The target is a peptidylprolyl isomerase from Comamonas.

Target sequence: MDINEHCVVALTWVLQDTLGEELDVLHEPAEFLVGGDDLLARIEQALQGHGPGAELALHLEPEEAFGDYDEKLLFLEPRAAFAPGIEEGMLIEAASLPADLATRLPAEHLYTVAQIYPEHVVLDGNHPLAGMALRIRLKVHAVRAASAEETERRSAGTGFFKLQD

Starting nanobody, numbered sequentially along the chain: EVQLVESGGGLVQAGGSLRLSCAASGFTIRRAIMTWYRQAPGKEREWVAAINGRGDTLYADSVKGRFTISRDNSKNTVYLQMNSLKPEDTAVYYCNVLIREAFRRYRDYWGQGTQVTVSS

This is the structural model for those sequences.
Amino acid sequence: MDINEHCVVALTWVLQDTLGEELDVLHEPAEFLVGGDDLLARIEQALQGHGPGAELALHLEPEEAFGDYDEKLLFLEPRAAFAPGIEEGMLIEAASLPADLATRLPAEHLYTVAQIYPEHVVLDGNHPLAGMALRIRLKVHAVRAASAEETERRSAGTGFFKLQD
Amino acid sequence: EVQLVESGGGLVQAGGSLRLSCAASGFTIRRAIMTWYRQAPGKEREWVAAINGRGDTLYADSVKGRFTISRDNSKNTVYLQMNSLKPEDTAVYYCNVLIREAFRRYRDYWGQGTQVTVSS
């Protein structure tokens, strides 16, 4: 069956930055709805007309992926507001920020501790892949028709790109 | 390639003023945290001031009220206005940028520094 809108595709992939660093690897086939909310539009476009066994390699500019980096989501906050145990690279949900910060900073973001300085901390509320051009190699393992339920909810039940820890 | 070039240092009498510039290339300062540090002879490098892409600023207590960090995105340049200078402000001043270079990785880049000497 060739891929069209309203198909479910089983994919594996390797996601890399432009320097070849692996950012995410989907090792086991997972199902994604084409034409719904599961996949980036650029990936759906590239999948059209392909079938099981197809292997695709794509370059994605930021606007085709997770968007431009938004410098307004970088925050300078006093070091004293944070527990001593914070570390660079740590992810903090907005609700888990110190109370004063939680009321001032946008609530729908996951914050990365970007840098810790003696008197302040830099928080980054961008998607971890925002502003990045990406490479993805993906393989189509299976294609089936979407169910009415999957079409109505706009998903096969798997979210888009899961970042590995 | 990321490069930072400081300028505007020099000799000034106590109570005087001086403006430092940091011209950046290889990235846009609009997306970056820009920081000034200083290092006096025989002392550890000391954080002075920082500015983010939103224009938020933070200052070390020792310079608060006397120094002002600012930026000009059209010139890709960060400034440090230093007023009411004291002999203890004598140091080499360094510009620093924090860049997200990869997924969850951030790296500091440093300029070569500019000498500020405040005579008593």
């Amino acid at each position: 069956m060739d891929i069209n809108e309203h198909c479910v595709v089983a994919l594996t992939w390797v996601l890399q930055d432009t320097l070849g660093e692996e950012l995410d690897v989907l090792h086991e086939p997972a199902e994604f709805l084409v034409g719904g909310d599961d996949l980036l539009a650029r990936i759906e476009q590239a999948l059209q007309g392909h079938g099981p066994g197809a292997e695709l390699a794509l370059h994605l500019e930021p606007e085709e992926a997770f968007g431009d980096y938004d410098e307004k989501l970088l925050f300078l906050e006093p070091r004293a507001a944070f527990a001593p145990g914070i570390e660079e690279g740590m992810l903090i949900e907005a609700a888990s920020l110190p109370a004063d910060l939680a009321t001032r900073l946008p609530a729908e973001h996951l914050y990365t501790v970007a840098q810790i300085y003696p008197e302040h901390v830099v928080l980054d509320g961008n998607h971890p892949l925002a502003g990045m051009a990406l490479r993805i190699r993906l393989k189509v393992h299976a294609v089936r028709a979407a169910s009415a339920e999957e079409t109505e909810r706009r998903s096969a039940g798997t979210g888009f790109f899961k970042l590995q820890d | 390639e990321v490069q930072l070039v400081e300028s505007g240092g020099g000799l000034v009498q106590a109570g005087g003023s001086l403006r430092l510039s940091c011209a950046a290339s290889g990235f846009t300062i609009r997306r970056a945290i820009m920081t000034w540090y200083r290092q006096a002879p025989g002392k550890e490098r000391e954080w002075v001031a920082a500015i983010n892409g939103r224009g938020d600023t933070l200052y070390a207590d020792s310079v608060k009220g006397r120094f002002t960090i600012s930026r000009d995105n059209s010139k890709n340049t960060v400034y440090l206005q230093m007023n009411s200078l004291k002999p203890e402000d004598t140091a080499v001043y360094y510009c620093n940028v924090l860049i997200r270079e990869a997924f969850r990785r951030y790296r500091d880049y440093w300029g070569q520094g500019t000498q500020v000497t405040v005579s008593s």

All structures here, and all judgments of whether an edit strengthens, weakens or preserves binding, are computed rather than measured.

## Mutant 1: D108→Y

The binder's D108, in CDR3, hydrogen-bonds to Q115 and Y117 on a target strand. Replacing it with tyrosine is computed to be unfavorable, and the starting design remains the parent. The mutant cannot be placed reliably on the target. A bulky ring may be a poor substitute for a compact hydrogen-bond acceptor.

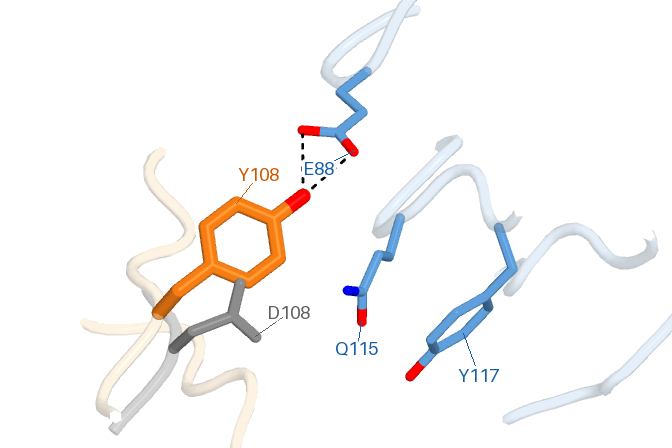
D108→Y near target E88, Q115 and Y117, with the old side chain gray, the new one orange and target residues blue. Dashes in these pictures mark polar contacts in a single prediction; the discussion ignores those that don't recur across predictions.

## Mutant 2: D108→E

The same aspartate, partner of target Q115 and Y117, now grows by a methylene. The edit is predicted to be harmless, but is not kept. Glutamate loses the bond to Q115 while bonding to and resting against Y117, plausibly an even trade.

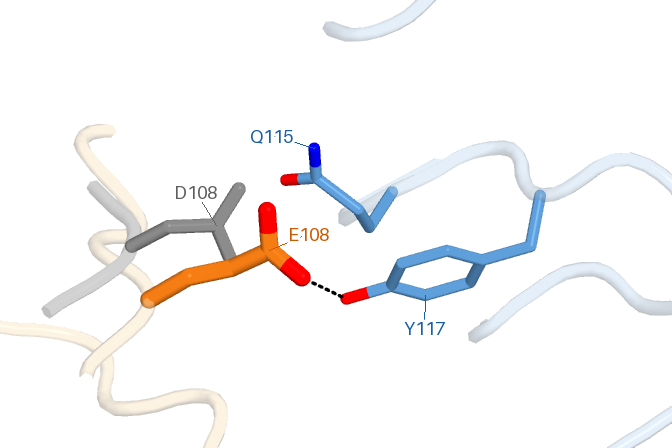
D108→E with target Q115 and Y117.

## Mutant 3: D56→K + R100→G + F103→I

In CDR2, D56 only grazes target L76. In CDR3, R100 lies against target Y69 and hydrogen-bonds to the backbone of H127, P128 and A130, while F103 contacts target L23, P128 and L129.

This mutant is predicted to bind more weakly and is dropped. Its binding geometry is uncertain. Losing the arginine's hydrogen bonds is a likely cause, though the edits cannot be separated.

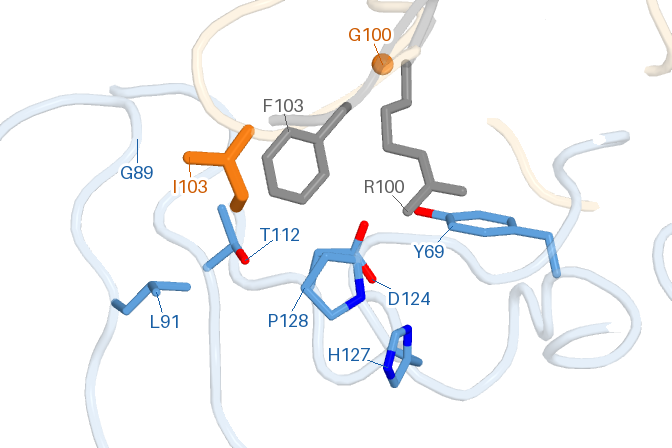
R100→G + F103→I laid onto the parent's pose, with target residues including Y69, H127 and P128.

## Mutant 4: I33→V + A102→E + D108→E

I33, in CDR1, sits on the target's hydrophobic L74, L76 and V122. A102, in CDR3, has no lasting contact, and D108 bonds to target Q115 and Y117.

The predicted effect is neutral, so the parent stands. V33 reaches the same patch and E108 again engages Y117. E102 lands near target E21, a pairing of like charges whose cost may be small or offset.

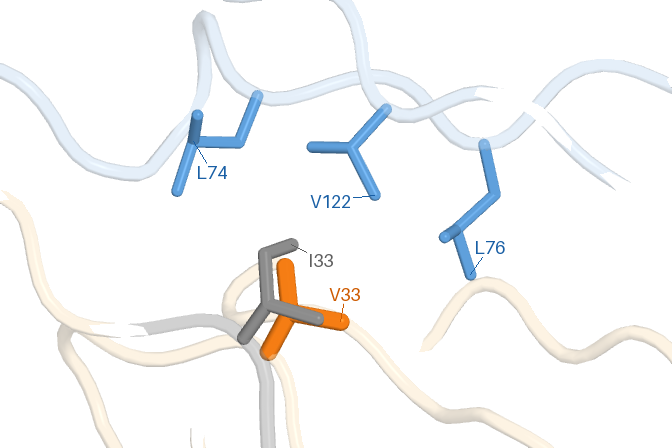
I33→V with target L74, L76 and V122.

## Mutant 5: I51→M + D56→W + R100→F

I51 and D56, in CDR2, only brush target L76, whereas R100 holds Y69 and the backbone of the target's H127–A130 loop.

The combination is predicted to be harmful and is discarded. No dependable pose emerges. A phenyl ring cannot donate arginine's hydrogen bonds, but this mutant, like mutant 3, also alters D56, so R100 is only the leading suspect.

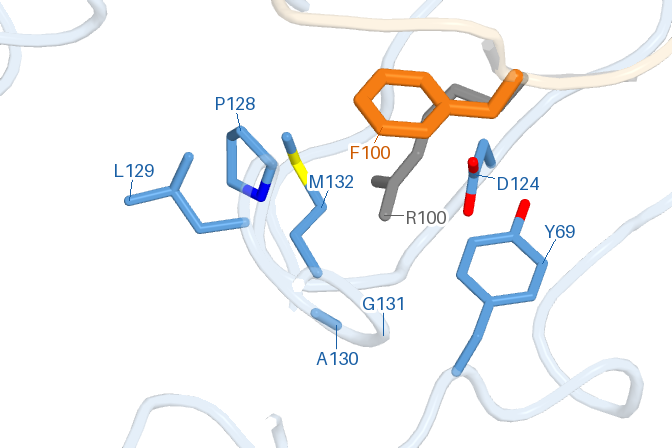
R100→F laid onto the parent's pose, with target residues including Y69, P128 and A130.

## Mutant 6: A32→G

A32, in CDR1, makes no sustained contact with the target. The glycine mutant is predicted to bind better and becomes the parent. G32 only skims target L74, too little to explain the gain. Removing the methyl group may let the loop settle differently.

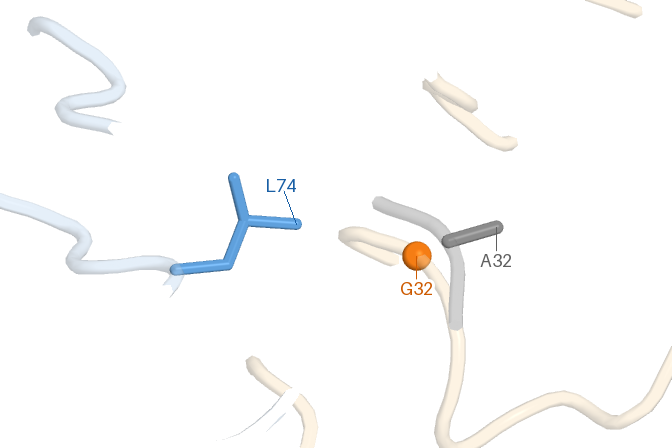
A32→G with target L74.

## Mutant 7: D108→E

In the new parent, D108 bonds to target Y117 but no longer to Q115. Here glutamate is computed to be favorable and is carried forward. E108 keeps the hydrogen bond and adds contact with Y117. With no Q115 bond left to lose, the earlier even trade may have become a net gain.

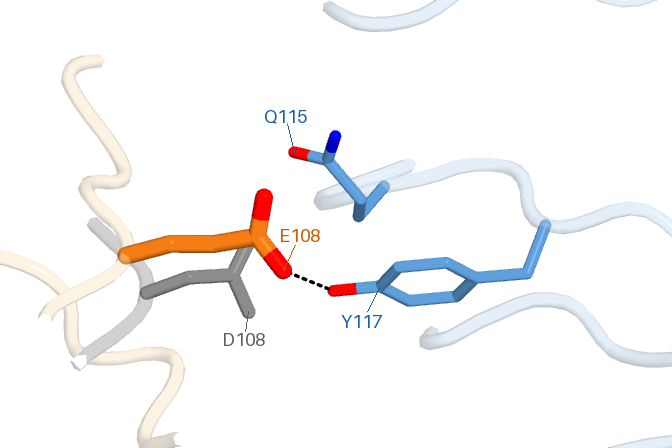
D108→E with target Q115 and Y117.

## Mutant 8: F103→Y

F103 nestles among target L23, P128, L129 and M132. Adding a hydroxyl leaves predicted binding about the same, and the edit is not kept. Y103 exchanges M132 for target F161 and retains the rest, suggesting that either ring suits this nonpolar surface.

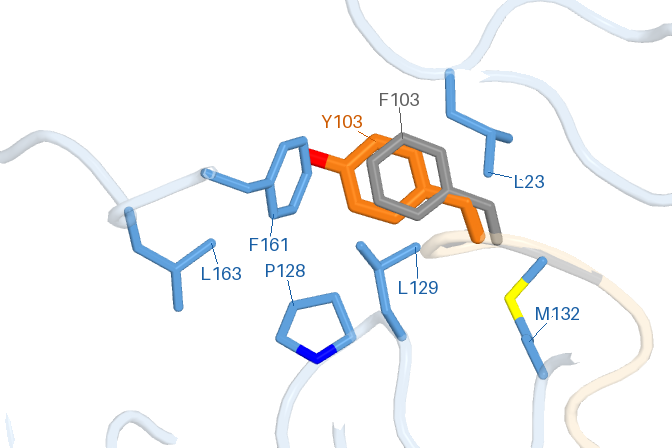
F103→Y with target L23, P128, L129, M132 and F161.

## Mutant 9: I33→V

I33, resting on target L74, L76 and V122, is now shortened on its own. The edit is predicted to be harmless, and the parent is unchanged. Valine touches the same residues, so isoleucine's extra carbon appears dispensable.

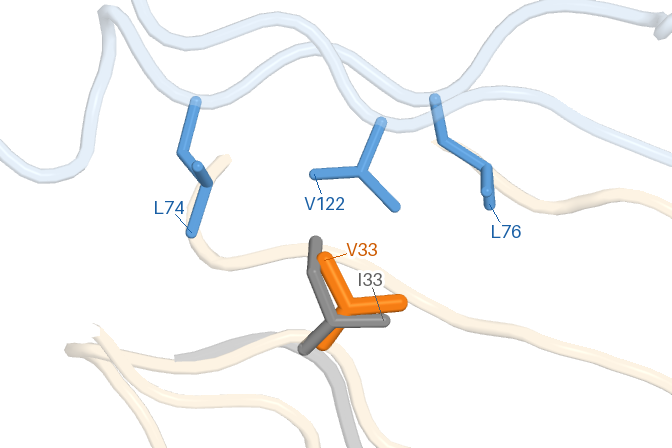
I33→V with target L74, L76 and V122.

## Mutant 10: F103→V + R104→Y + R105→H

Along CDR3, F103 contacts target L23, P128, L129 and M132, R104 grazes target L91, and R105 forms a salt bridge with target E21.

The mutant is predicted to bind far worse and is set aside. V103 loses L23, Y104 lies against target T112 and P128, and H105 makes no stable contact. The smaller side chain at 103, the broken salt bridge and the loss of positive charge beside an acidic target may all contribute.

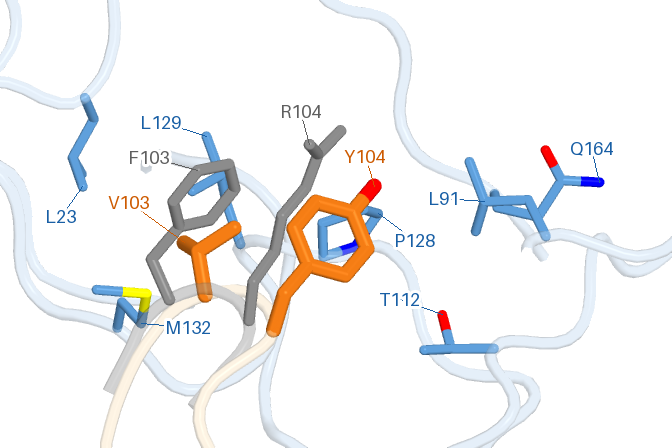
F103→V + R104→Y with target residues including L23, T112, P128 and L129.

## Mutant 11: R54→M

R54, in CDR2, leans on target K72 and F75. Methionine is computed to be neutral and is not adopted. It keeps the same neighbors, which suggests that a long, flexible chain matters more here than charge.

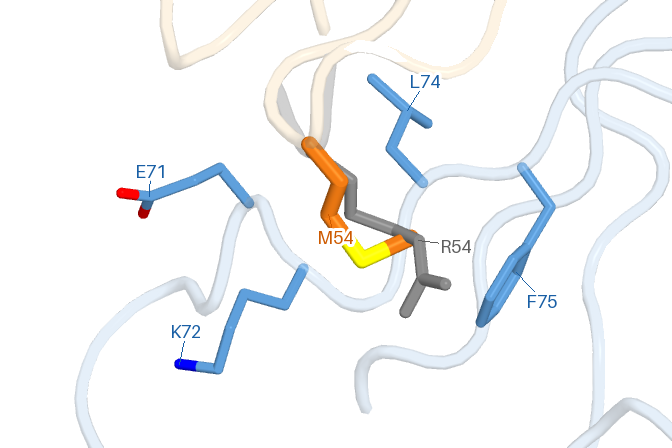
R54→M with target E71, K72, L74 and F75.

## Mutant 12: G32→D

G32 lies just within reach of target L74. The predicted effect of aspartate is strongly negative, so glycine stays. The complex can no longer be modelled with confidence. Since glycine also outperforms alanine, this position probably has little room, particularly for a charge beside a leucine.

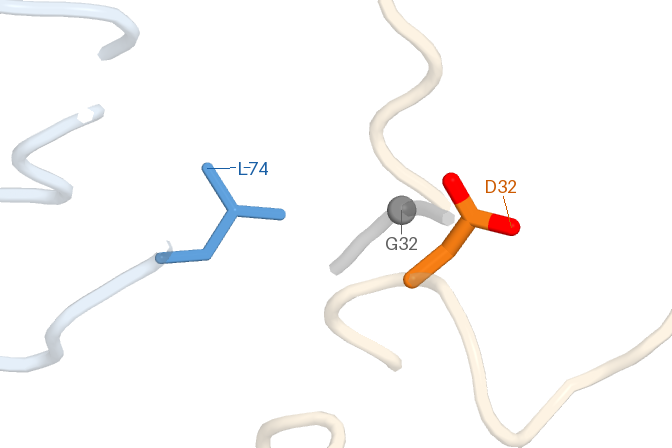
G32→D with target L74.

## Mutant 13: R31→V + G53→I + F103→Y

R31, in CDR1, lightly contacts target Y69, E71 and L74, and G53, in CDR2, grazes E71. F103 sits among target L23, P128, L129 and M132.

This mutant is predicted to bind more tightly and becomes the parent. V31 has no persistent contact, I53 presses against target E71 and K72, and Y103 keeps its neighbors. The binder's R30 and R54 gain hydrogen bonds to target E71 and K72, respectively, and its L58 reaches target E77, while R100 loses its bond to H127. As F103→Y alone is neutral, a closer fit around I53 is a plausible explanation, though that edit is never isolated.

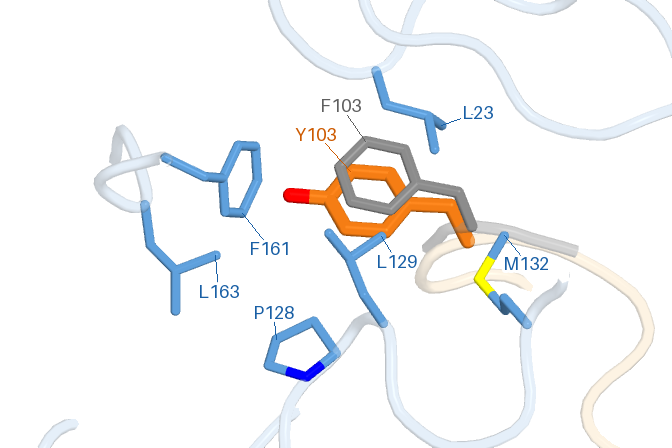
F103→Y with target L23, P128, L129 and M132.

## Mutant 14: R104→G

R104 now hydrogen-bonds to the backbone of target G89 and lies along L91 and T112. Removing its side chain is computed to be unfavorable, so arginine stays. G104 merely brushes target P128. The binder's Y103 loses M132, and R105 loses its salt bridge to E21. New contacts from binder I29 and R100, including an R100 salt bridge to target D124, apparently do not compensate. R104 may both grip the target and help position its neighbors.

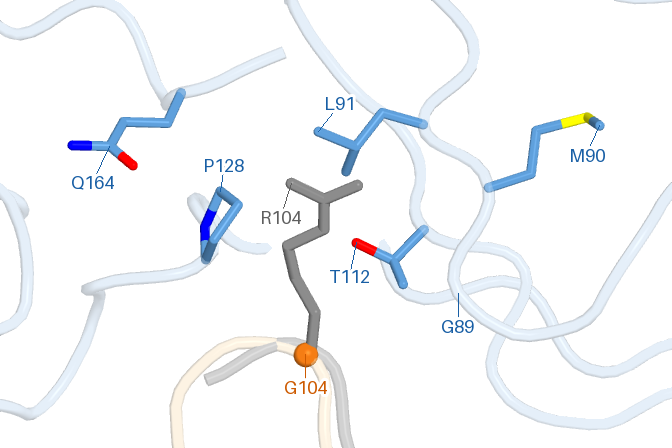
R104→G with target residues including G89, L91, T112 and P128.

## Mutant 15: E101→D

E101, in CDR3, has no regular partner on the target. Shortening it is predicted to be helpful, and the edit is carried forward. D101 also lacks a partner, but Y103 leaves target L23, P128 and L129 to contact D17 and L19 and hydrogen-bond to T18. The benefit is probably indirect, through a reshaped CDR3.

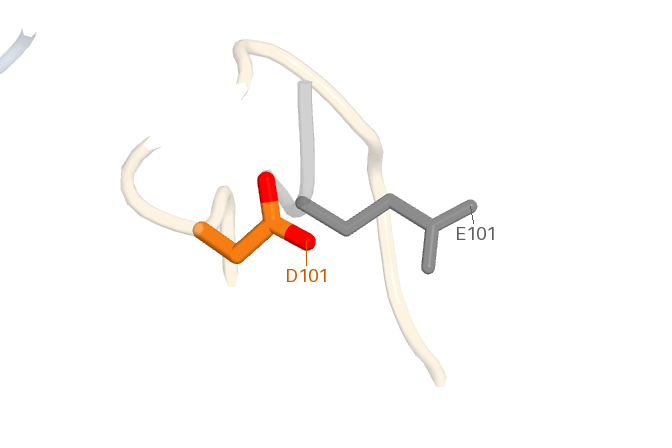
E101→D, with no target residue close enough to draw.

## Mutant 16: R30→Y

R30, in CDR1, rests against target E71. Tyrosine leaves predicted binding essentially unchanged and is not kept. Y30 also rests against E71, so positive charge seems unnecessary here in this parent.

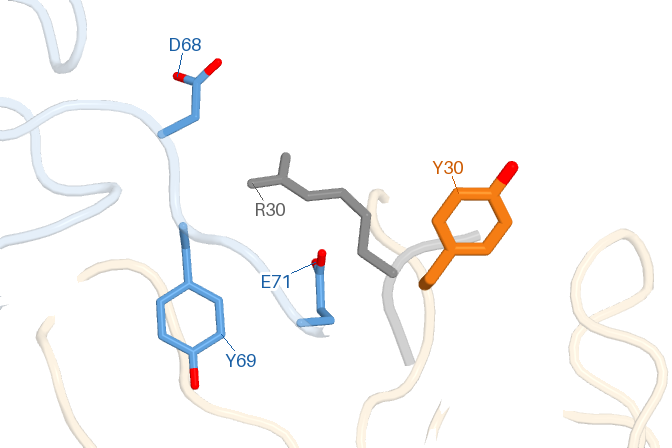
R30→Y with target D68, Y69 and E71.

## What the predictions favor

The best design is mutant 15, carrying R31→V + A32→G + G53→I + E101→D + F103→Y + D108→E. It is predicted to bind far better than the starting nanobody, with a confidently modelled interface.

Final sequence: EVQLVESGGGLVQAGGSLRLSCAASGFTIRVGIMTWYRQAPGKEREWVAAINIRGDTLYADSVKGRFTISRDNSKNTVYLQMNSLKPEDTAVYYCNVLIRDAYRRYREYWGQGTQVTVSS

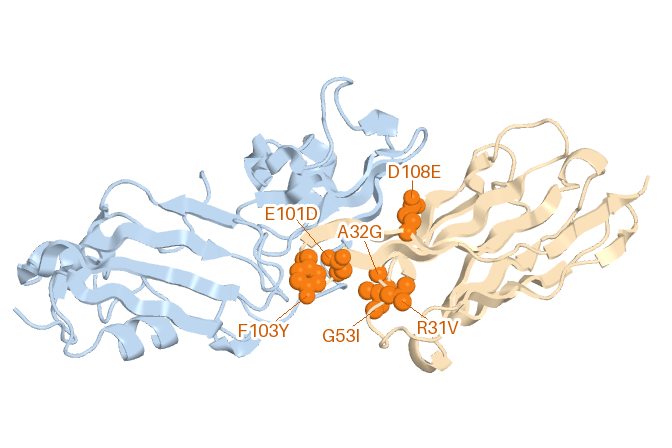
The final complex, with the target pale blue, the binder pale orange and side chains that differ from the start as orange spheres.

The predictions favor nonpolar cover for the target's L74, L76 and V122, supplied by binder I33 (valine also serves), A50, L58 and L98. Beside this patch, binder I53 rests on target E71 and K72, while N52 and R54 hydrogen-bond to the target backbone. Binder W47 covers target E119 and H120. Positions 30 and 54 tolerate large uncharged replacements in the parents tested.

In CDR3, the models favor keeping arginine at 100 for the backbone of target P128 and A130, and Y106 for target D124, though neither is tested alone. They also favor a short acid at 101, an aromatic ring at 103, arginine over glycine at 104, and glutamate at 108 to meet target Y117.

The predictions argue against anything larger than glycine at 32, especially aspartate, against tyrosine at 108, and against stripping CDR3 of its arginines.